The surface that this binder covers on its target, an ABM domain-containing protein, is made of a helical face, the strands beside it and a few neighboring loop residues. The binder is an antibody Fv, a pair of heavy and light variable domains. All structures and binding outcomes here come from a model, and none has been measured.

Target sequence: MLTIIAEIRTKSGGQHRQNVLDAFQKIIPTVLAEDGCHGYEPLVDHKSNASFQTQEPDMIVMLEKWESVAHLEAHLATHHMQAHHEAVKDDVVDVKIKILESGV

Starting design: VH: QVQLVQSGAEVKKPGSSVKVSCKASGGTFTDYYIHWVRQAPGQGLEWIGRIDAGDGETNYNQKFKGRATITADKSTSTAYMELSSLRSEDTAVYYCARGYGDGALYLDYWGQGTLVTVSS VL: QIQLTQSPSSLSASVGDRVTITCSASSSILFLYWYQQKPGKAPKAWIYYTNILESGVPSRFSGSGSGTDYTLTISSLQPEDFATYYCQQGNNGVATFGGGTKVEIK

The two are predicted to dock like this:
């Protein structure tokens, strides 16, 4: 079981993050039904005023759970992921992917 | 609508430096990475490095570490690439390009190129 | 550091031919990008995320591949397609280009 953290940076100053969130909302049921998917959740900053919170208003953090790298590769090759990438092309400026396993 | 306009051609002697500019328009400069790529006559594309125009973070091709310095000026929306200790094999067209997508490594818009000729 | 090997380095073809260009990576990658360059011009972004055509790229172009092996295909070569094509990948903030494939008229 792999944990995926994908840090998605969007264009600043407007609707871009919301457009990407809306696009994710359309595909979440389809992704959750894919073979080997055990979680697929877009996250944003909590509205906390806590002084220790790092705020990143143009960031979406994807929290994903996949059985293997092969399942993740198959996911990225699906038509719905290709359509998603095309739909958000003008909103997204950077994506950083971490493939993680339990440290303990 | 995005445009990258580069400074003009330069002729340099071996051992000198060159600084090429790249002015961006048609977007928010600080959202993007600016990359530098060169092409020697009759040769392929060679990546030099990049800068995050927002926070100034840089990455370089190992080949150019110590000779290339990439900077950005947010107030003028301009990136710069300086190459020092020039040699004849540094004769090339130098391109800037905007990074986009996965890891900001897809180069969706390119400048017109700047010819740098190194000759004695 | 990931190396990209393009094949062939050059080819000659006639208008209407099917053309296939390959790009092989030294280790597995997730996405590959393609650029078209005509003589005396800057490269143009051509194919995004392995198989998504940039705006204005004709539908006769396609990209495919996964892991280490990627292709660019032109289903019916046209006169405006004579150019050099470069593959490119990026990893950990570092980009690498293939050596290029020059497509010439026969």
């Amino acid at each position: 079981m792999l944990t995926i953290i994908a840090e998605i940076r969007t264009k600043s100053g407007g609707q871009h993050r919301q457009n990407v969130l809306d696009a994710f909302q359309k595909i979440i049921p389809t992704v959750l039904a894919e073979d080997g998917c055990h979680g697929y959740e877009p996250l944003v900053d909590h509205k906390s005023n806590a002084s220790f919170q790092t705020q990143e208003p143009d960031m979406i953090v994807m929290l994903e759970k996949w059985e293997s790298v092969a399942h993740l590769e198959a996911h990225l090759a699906t038509h719905h992921m290709q359509a998603h990438h095309e739909a958000v092309k003008d909103d997204v400026v950077d994506v950083k992917i971490k493939i993680l396993e339990s440290g303990v | 609508q995005v445009q990258l306009v580069q400074s003009g051609a330069e002729v340099k002697k071996p051992g000198s430096s060159v600084k090429v500019s790249c002015k961006a328009s048609g977007g928010t400069f600080t959202d993007y990475y600016i990359h530098w790529v060169r092409q020697a006559p009759g040769q392929g594309l060679e990546w030099i490095g990049r800068i995050d125009a927002g926070d100034g973070e840089t990455n370089y091709n190992q080949k150019f570490k110590g000779r290339a310095t990439i900077t950005a000026d947010k107030s003028t929306s301009t990136a710069y690439m300086e190459l020092s200790s020039l040699r004849s094999e540094d004769t090339a067209v130098y391109y800037c390009a905007r990074g986009y997508g996965d890891g900001a490594l897809y180069l969706d818009y390119w400048g017109q190129g700047t010819l740098v000729t190194v000759s004695s | 550091q990931i190396q990209l090997t393009q094949s062939p380095s050059s080819l000659s073809a006639s208008v209407g031919d099917r053309v296939t260009i390959t790009c092989s990576a030294s280790s597995s990658i997730l996405f590959l990008y393609w650029y078209q360059q005509k003589p005396g011009k800057a490269p143009k972004a051509w194919i995004y995320y392995t198989n998504i055509l940039e705006s204005g790229v004709p539908s006769r172009f396609s990209g495919s591949g996964s892991g280490t092996d990627y292709t660019l295909t032109i289903s019916s070569l046209q006169p405006e397609d004579f150019a050099t094509y470069y593959c490119q990948q990026g990893n950990n903030g570092v980009a690498t280009f293939g050596g290029g494939t020059k497509v010439e008229i026969k």

Binder residues carry H: for the heavy chain or L: for the light chain, and residues without a prefix belong to the target. Numbering is sequential along each chain and follows no antibody scheme. Each step makes one or more replacements in the template, the best design so far, and is judged against it. The starting design is the first template.

Step 1. What does L:Y49W, in CDR-L2, do to predicted binding?

Result: The variant ranks about the same, so the template stays. L:Tyr49 rests against His85 on a target helix, and tryptophan does likewise, which suggests that either aromatic ring can serve. Elsewhere, H:Tyr100 gains packing against Lys11 and Asp90, while the CDR-H3 backbone gives up hydrogen bonds to Asp94 and Val95.

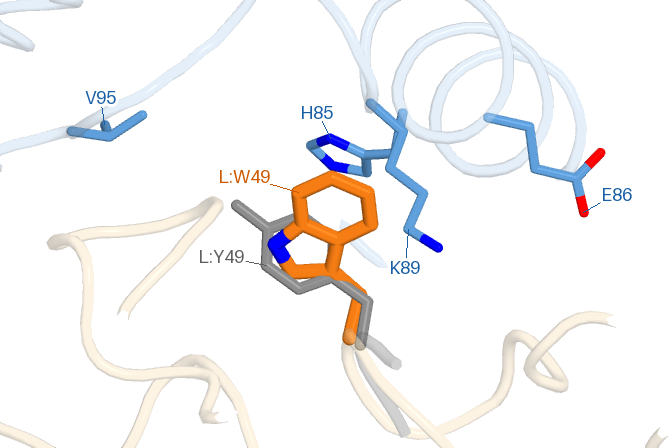
L:Y49W near His85, Glu86 and Lys89, with the old side chain gray, the new one orange and target residues blue. Only one of the repeated predictions is pictured each time, with dashes for its possible hydrogen bonds; the text goes by what most predictions agree on, which may be fewer bonds.

Step 2. How does the design fare with L:L30G in CDR-L1?

Result: It ranks far worse and is set aside. L:Leu30 lies against Leu76 and Ile97, a hydrophobic patch shared by a helix and a strand. With glycine, the model cannot place the binder reliably. Removing the side chain probably leaves this patch uncovered, and it may also loosen the loop.

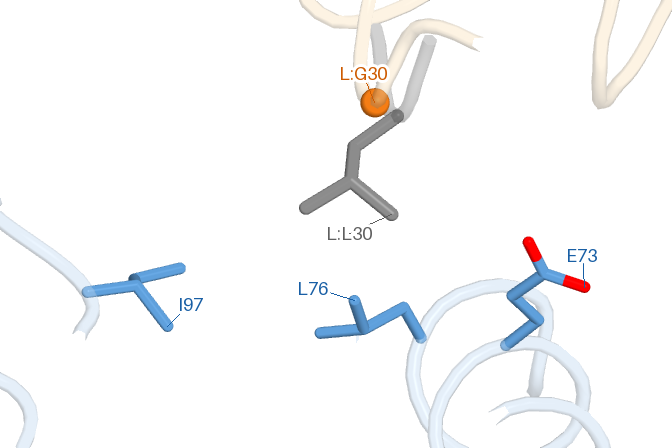
L:L30G laid onto the template's pose, with Glu73, Leu76 and Ile97.

Step 3. What follows from H:Y100R in CDR-H3 together with L:E54A in CDR-L2?

Result: The pair is expected to reduce affinity greatly, and neither replacement is kept. Both original residues engage Lys89: H:Tyr100 packs against it and hydrogen-bonds to its backbone and that of Asp90, while L:Glu54 forms a salt bridge with it. The variant has no dependable bound structure. Removing a negative charge and adding a positive one near a lysine is plausibly unfavorable, though the two effects cannot be separated.

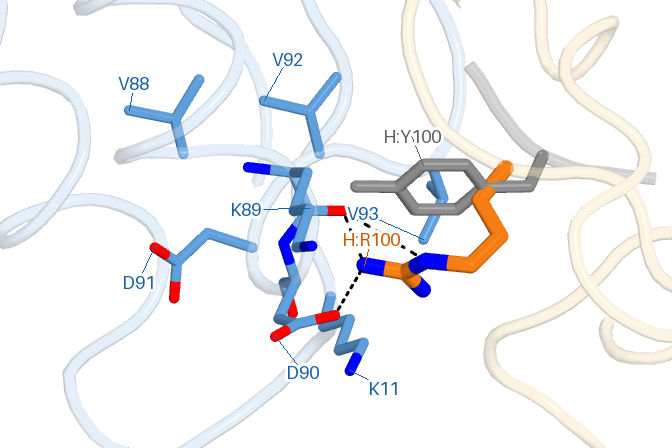
H:Y100R with nearby target residues, including Lys11, Lys89 and Asp90.

Step 4. Where does a variant with H:Y32F and L:S28N rank?

Result: It ranks worse, and the template is unchanged. H:Tyr32 in CDR-H1 only grazes Lys11, and L:Ser28 in CDR-L1 only grazes Glu73. With the tyrosine hydroxyl gone and the serine enlarged to an amide, the binder's position becomes uncertain. Such faint contacts do not explain the decline or show which replacement causes it.

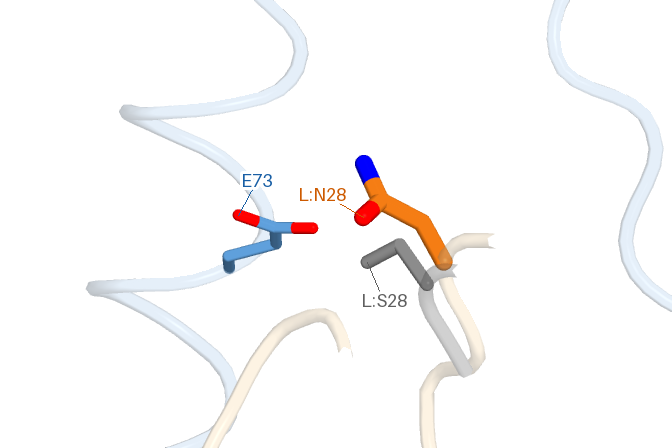
L:S28N beside Glu73.

Step 5. What is the effect of H:D31G in CDR-H1?

Result: By the model, this variant is far less likely to bind, so aspartate stays. H:Asp31 packs against Lys11 and hydrogen-bonds to both the backbone and the side chain of Ser12, in a target loop. No trustworthy pose emerges with glycine. The likely reason is that it offers neither hydrogen-bond acceptors on a side chain nor a negative charge to suit the nearby lysine.

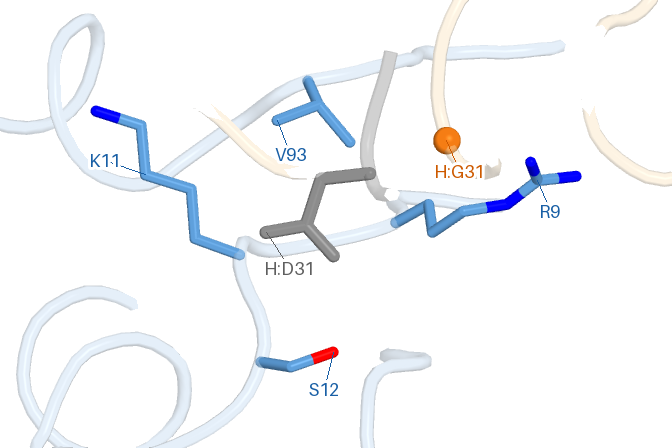
H:D31G with Arg9, Lys11, Ser12 and Val93.

Step 6. Does H:G101M, in CDR-H3, change the ranking?

Result: The ranking hardly moves, and glycine is retained. H:Gly101 makes a backbone-to-backbone hydrogen bond with Val95. Methionine makes one with Val93 instead, on the same strand, and lays its side chain against Lys89. Backbone pairing thus survives, and the added packing brings no evident advantage.

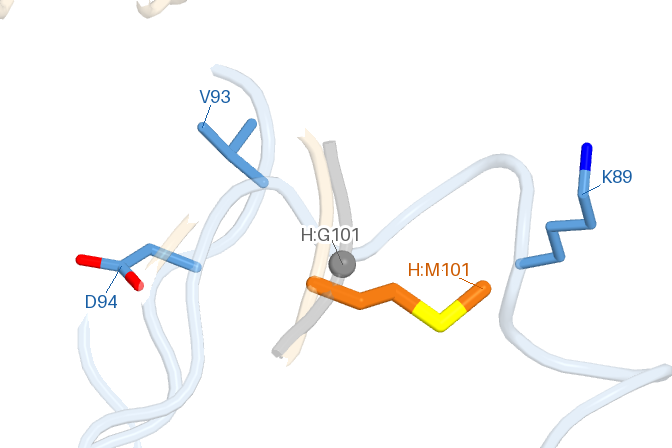
H:G101M with Lys89, Val93 and Asp94.

Step 7. What happens with H:G54R in CDR-H2?

Result: This replacement is expected to enhance affinity greatly, and the variant becomes the template. H:Gly54 has no consistent contact with the target, whereas arginine packs against Arg9, despite their like charges. Elsewhere, L:Tyr49 gains a hydrogen bond to His85 and H:Gly101 loses its backbone bond to Val95. The flat ends of arginines can stack, particularly with an acidic group nearby, so the new packing may outweigh the repulsion.

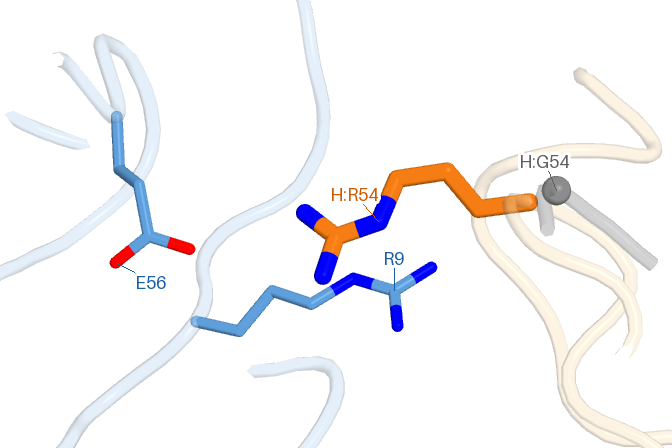
H:G54R with Arg9 and Glu56.

Step 8. How does H:D52N, in the same loop, compare with this template?

Result: It ranks far worse and is not carried forward. H:Asp52 forms a salt bridge with Arg9, while asparagine, similar in size but neutral, holds no steady contact. H:Ala104 also loses its packing against Asp94 and L:Tyr49 its hydrogen bond to His85, although L:Phe31 gains contact with Leu76. The negative charge appears important, perhaps especially with H:Arg54 so close to Arg9.

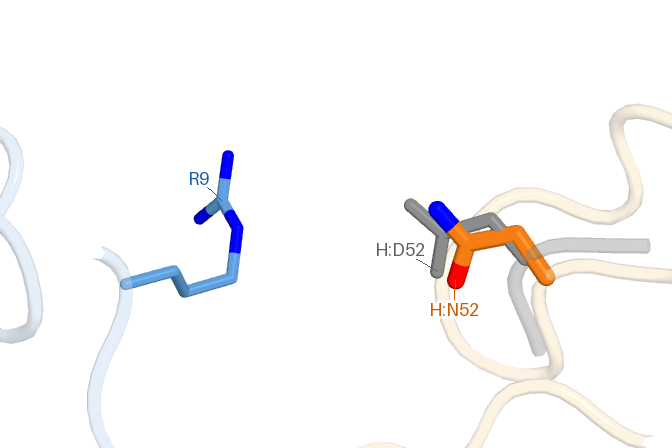
H:D52N beside Arg9.

Step 9. What do H:D52E and H:Y100V do together?

Result: They are expected to hurt binding, so the template stands. Glutamate keeps the charge of H:Asp52 but not its salt bridge to Arg9, suggesting that length matters as well as charge. H:Tyr100 packs against Lys89 and Val93 in this template, while the smaller valine merely brushes Val93. New packing of H:Asp31 against Val93 and L:Leu30 against Glu73 apparently fails to compensate. Either replacement, or both, could be responsible.

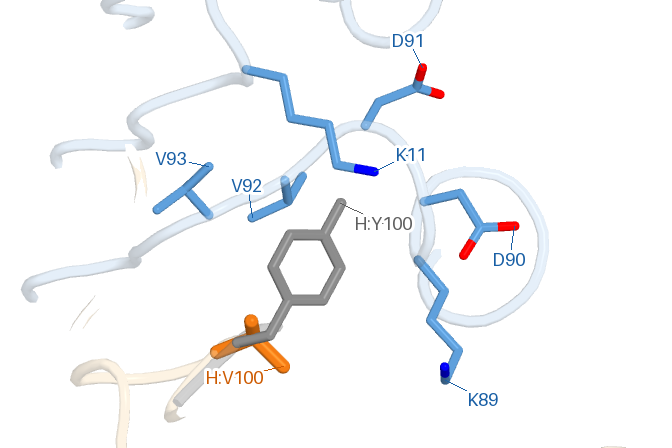
H:Y100V with surrounding target residues, including Lys89, Val92 and Val93.

Step 10. What does the model make of H:Y106F in CDR-H3?

Result: Predicted affinity is essentially unchanged, and the template keeps tyrosine. Both rings make only glancing contact with Lys89, so the hydroxyl that distinguishes them seems to contribute little to the interface.

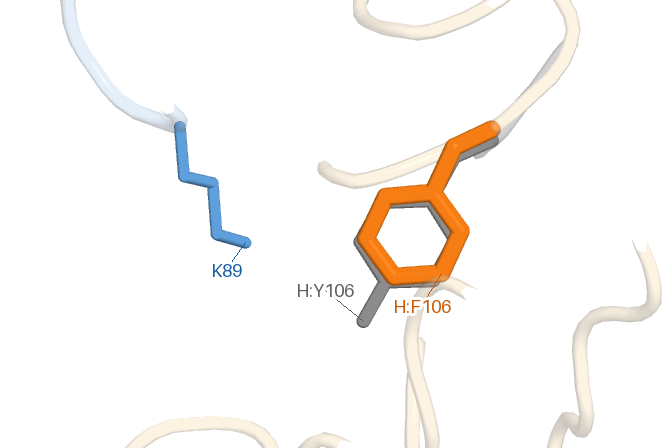
H:Y106F beside Lys89.

Step 11. How does CDR-H3 respond to H:D102K with H:A104L?

Result: The model finds binding much less likely, and both replacements are dropped. In the template, H:Asp102 hydrogen-bonds to His85, and H:Ala104 packs against Asp94 while bonding to it through the backbone. The variant cannot be positioned with confidence. Reversing a charge near His85 or crowding Asp94 with leucine could each be costly, but this step does not tell them apart.

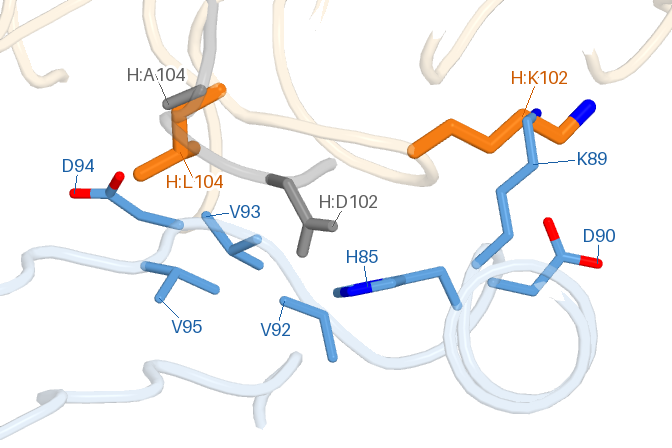
H:D102K and H:A104L laid onto the template's pose, with target residues including His85, Lys89 and Asp94.

Step 12. What comes of L:I52H in CDR-L2?

Result: It is expected to reduce affinity, so isoleucine remains. Both side chains pack against Glu86 on the helical face, but their surroundings shift. L:Tyr48 gains contacts with Glu86 and L:Phe31 with His85. Meanwhile, H:Tyr100 loses its packing against Val93, and the hydrogen bonds from H:Ala104 to Asp94 and L:Tyr49 to His85 disappear. The cost may lie in these indirect losses.

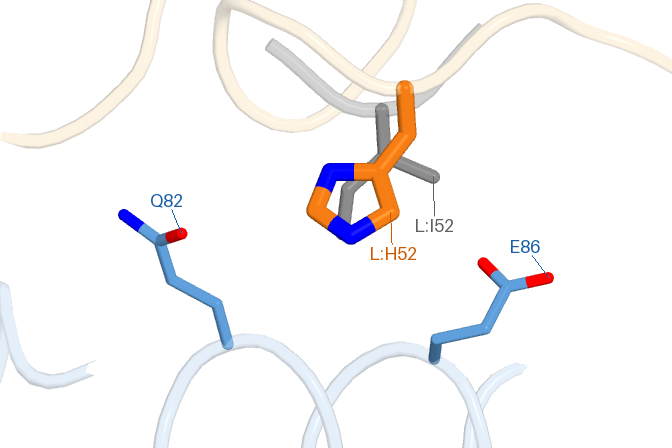
L:I52H with Gln82 and Glu86.

Step 13. Where does H:T30W, in CDR-H1, leave the design?

Result: The variant ranks far worse and is discarded. H:Thr30 hydrogen-bonds to Arg9 through its backbone, whereas tryptophan makes no lasting target contact. The packing of H:Tyr100 against Val93 and the bond from L:Tyr49 to His85 go too. A backbone bond depends on loop shape, which the bulky ring may alter.

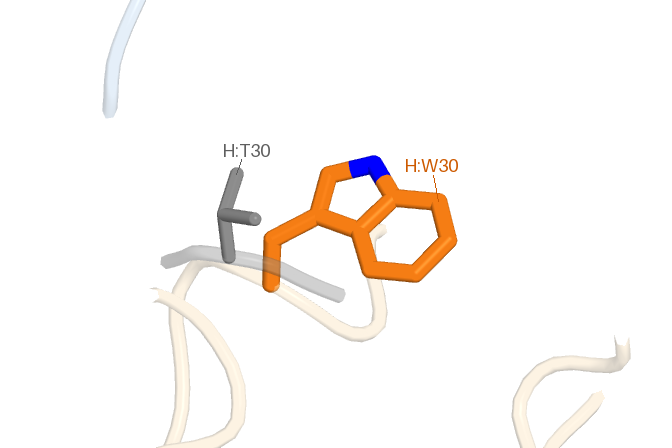
H:T30W, with no target residue close enough to be drawn.

Step 14. What is the outcome of combining H:D102I with L:L30F?

Result: The combination is expected to help binding and becomes the template, with H:Arg54 retained. H:Ile102 trades the aspartate's hydrogen bond to His85 for packing against Val95 and Ile97. L:Phe30 reaches Val69, Leu72, Glu73 and Ile99, where leucine contacts Leu76. H:Gly101 also regains its backbone bond to Val95, while L:Tyr49 loses its bond to His85. Fuller coverage of a largely hydrophobic surface is a reasonable explanation, though the credit belongs to the pair.

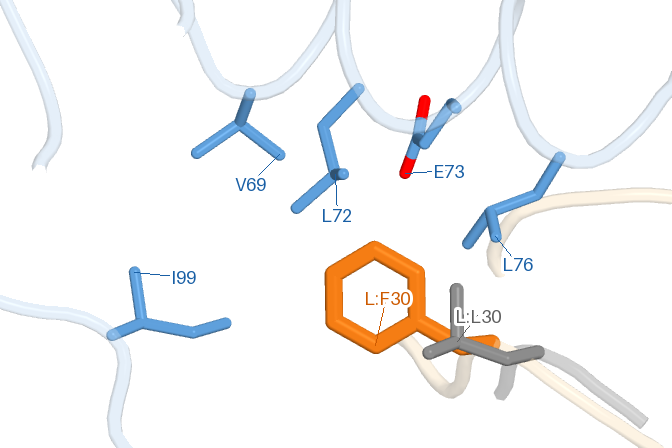
L:L30F with Val69, Leu72, Glu73, Leu76 and Ile99.

Step 15. How does H:G101F fare on this template?

Result: It is expected to reduce affinity sharply, and glycine stays. Phenylalanine preserves the backbone bonds of H:Gly101 to Val93 and Val95 and adds packing against His85, Lys89 and Val92, so the contacts do not explain the loss. Methionine is tolerated in step 6, which argues against a strict need for glycine. A rigid ring may cause strain that a flexible chain avoids, or this template may leave less room.

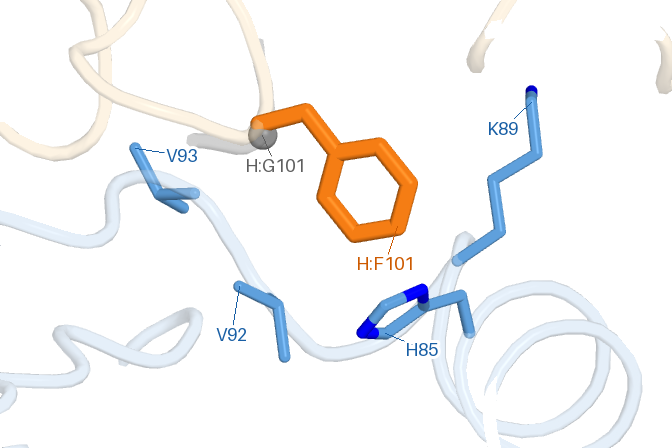
H:G101F with His85, Lys89, Val92 and Val93.

Step 16. What does H:Y33I do in CDR-H1?

Result: The variant ranks better and takes over as the template. H:Tyr33 packs against Val93 and Asp94 and hydrogen-bonds to Asp94, while isoleucine keeps only the packing against Asp94. The contacts alone do not account for the gain. One possibility is that a smaller side chain fits more easily beside the strand that CDR-H3 also engages.

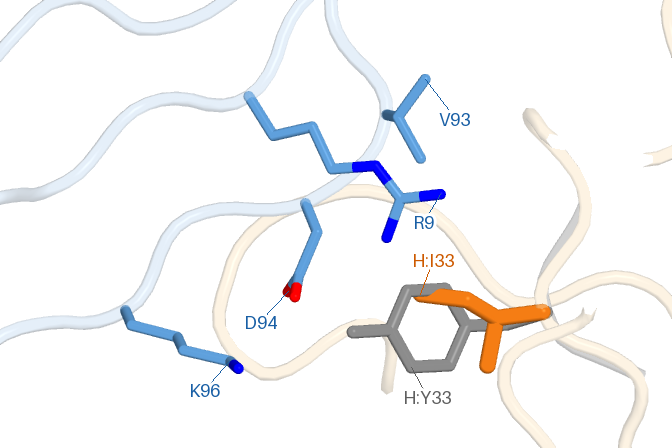
H:Y33I with Arg9, Val93, Asp94 and Lys96.

Step 17. What is predicted for H:I102P in CDR-H3?

Result: Proline is expected to hurt binding badly, so isoleucine is kept. H:Ile102 packs against Val95 and Ile97, but proline only skims these residues and Asp94, although L:Phe30 picks up contact with Ile99. The lost hydrophobic packing probably matters, and proline may also restrict a stretch of backbone that pairs with the target strand.

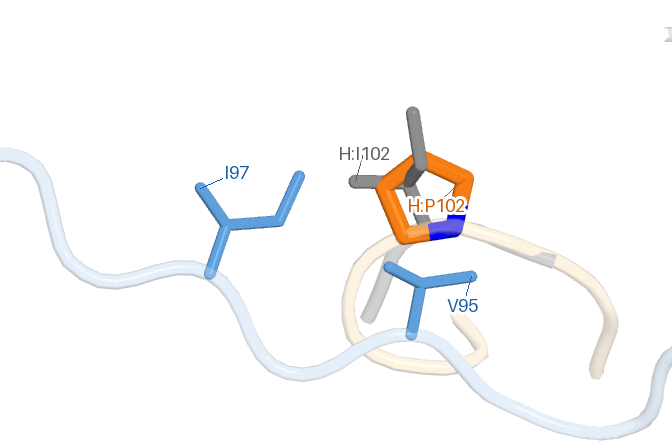
H:I102P with Val95 and Ile97.

The best design overall is the template from step 16, carrying H:Y33I, H:G54R, H:D102I and L:L30F. It ranks far better than the start, and its interface is predicted with confidence.

Final design: VH: QVQLVQSGAEVKKPGSSVKVSCKASGGTFTDYIIHWVRQAPGQGLEWIGRIDARDGETNYNQKFKGRATITADKSTSTAYMELSSLRSEDTAVYYCARGYGIGALYLDYWGQGTLVTVSS VL: QIQLTQSPSSLSASVGDRVTITCSASSSIFFLYWYQQKPGKAPKAWIYYTNILESGVPSRFSGSGSGTDYTLTISSLQPEDFATYYCQQGNNGVATFGGGTKVEIK

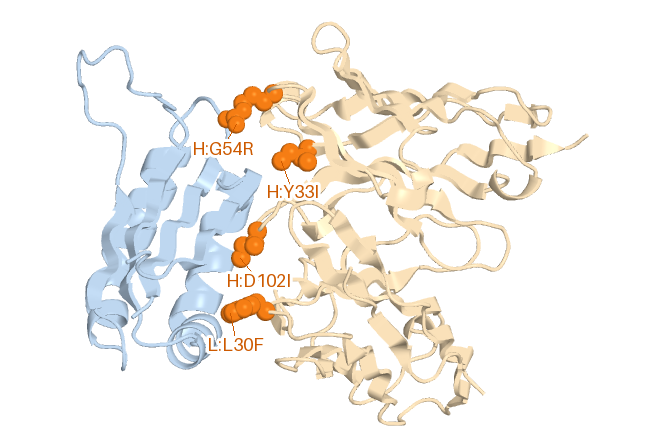
The whole final complex, with the target pale blue, the binder pale orange and side chains that differ from the start as orange spheres.

Along the target strand from Val93 to Ile97, the predictions favor backbone pairing combined with hydrophobic cover. H:Gly101, H:Gly103 and H:Ala104 supply backbone hydrogen bonds, H:Ile102 covers Val95 and Ile97, and H:Ile33 is preferred to tyrosine beside Asp94. On the helices, they favor sizeable nonpolar or aromatic side chains: L:Phe30 against Glu73 and Leu76 in the final structure, L:Phe31 against Leu76, a ring such as L:Tyr49 against His85, and L:Ile52 against Gln82 and Glu86.

Around the target's basic residues, the predictions favor well-placed acids supported by packing. H:Asp52 bridges to Arg9, while H:Arg54 packs against it and, in the final structure, forms a salt bridge with Glu56. H:Asp31 holds Lys11 and Ser12. Lys89 is met by the charges of L:Glu54 and H:Asp108 and the rings of H:Tyr100 and L:Tyr48.

The predictions argue against glycine in place of H:Asp31 or L:Phe30, a neutral amide for H:Asp52, histidine for L:Ile52, proline for H:Ile102, and large rings for H:Thr30 or H:Gly101. They favor side chains that suit the local charge and shape of this surface, since added contacts alone do not ensure a better ranking.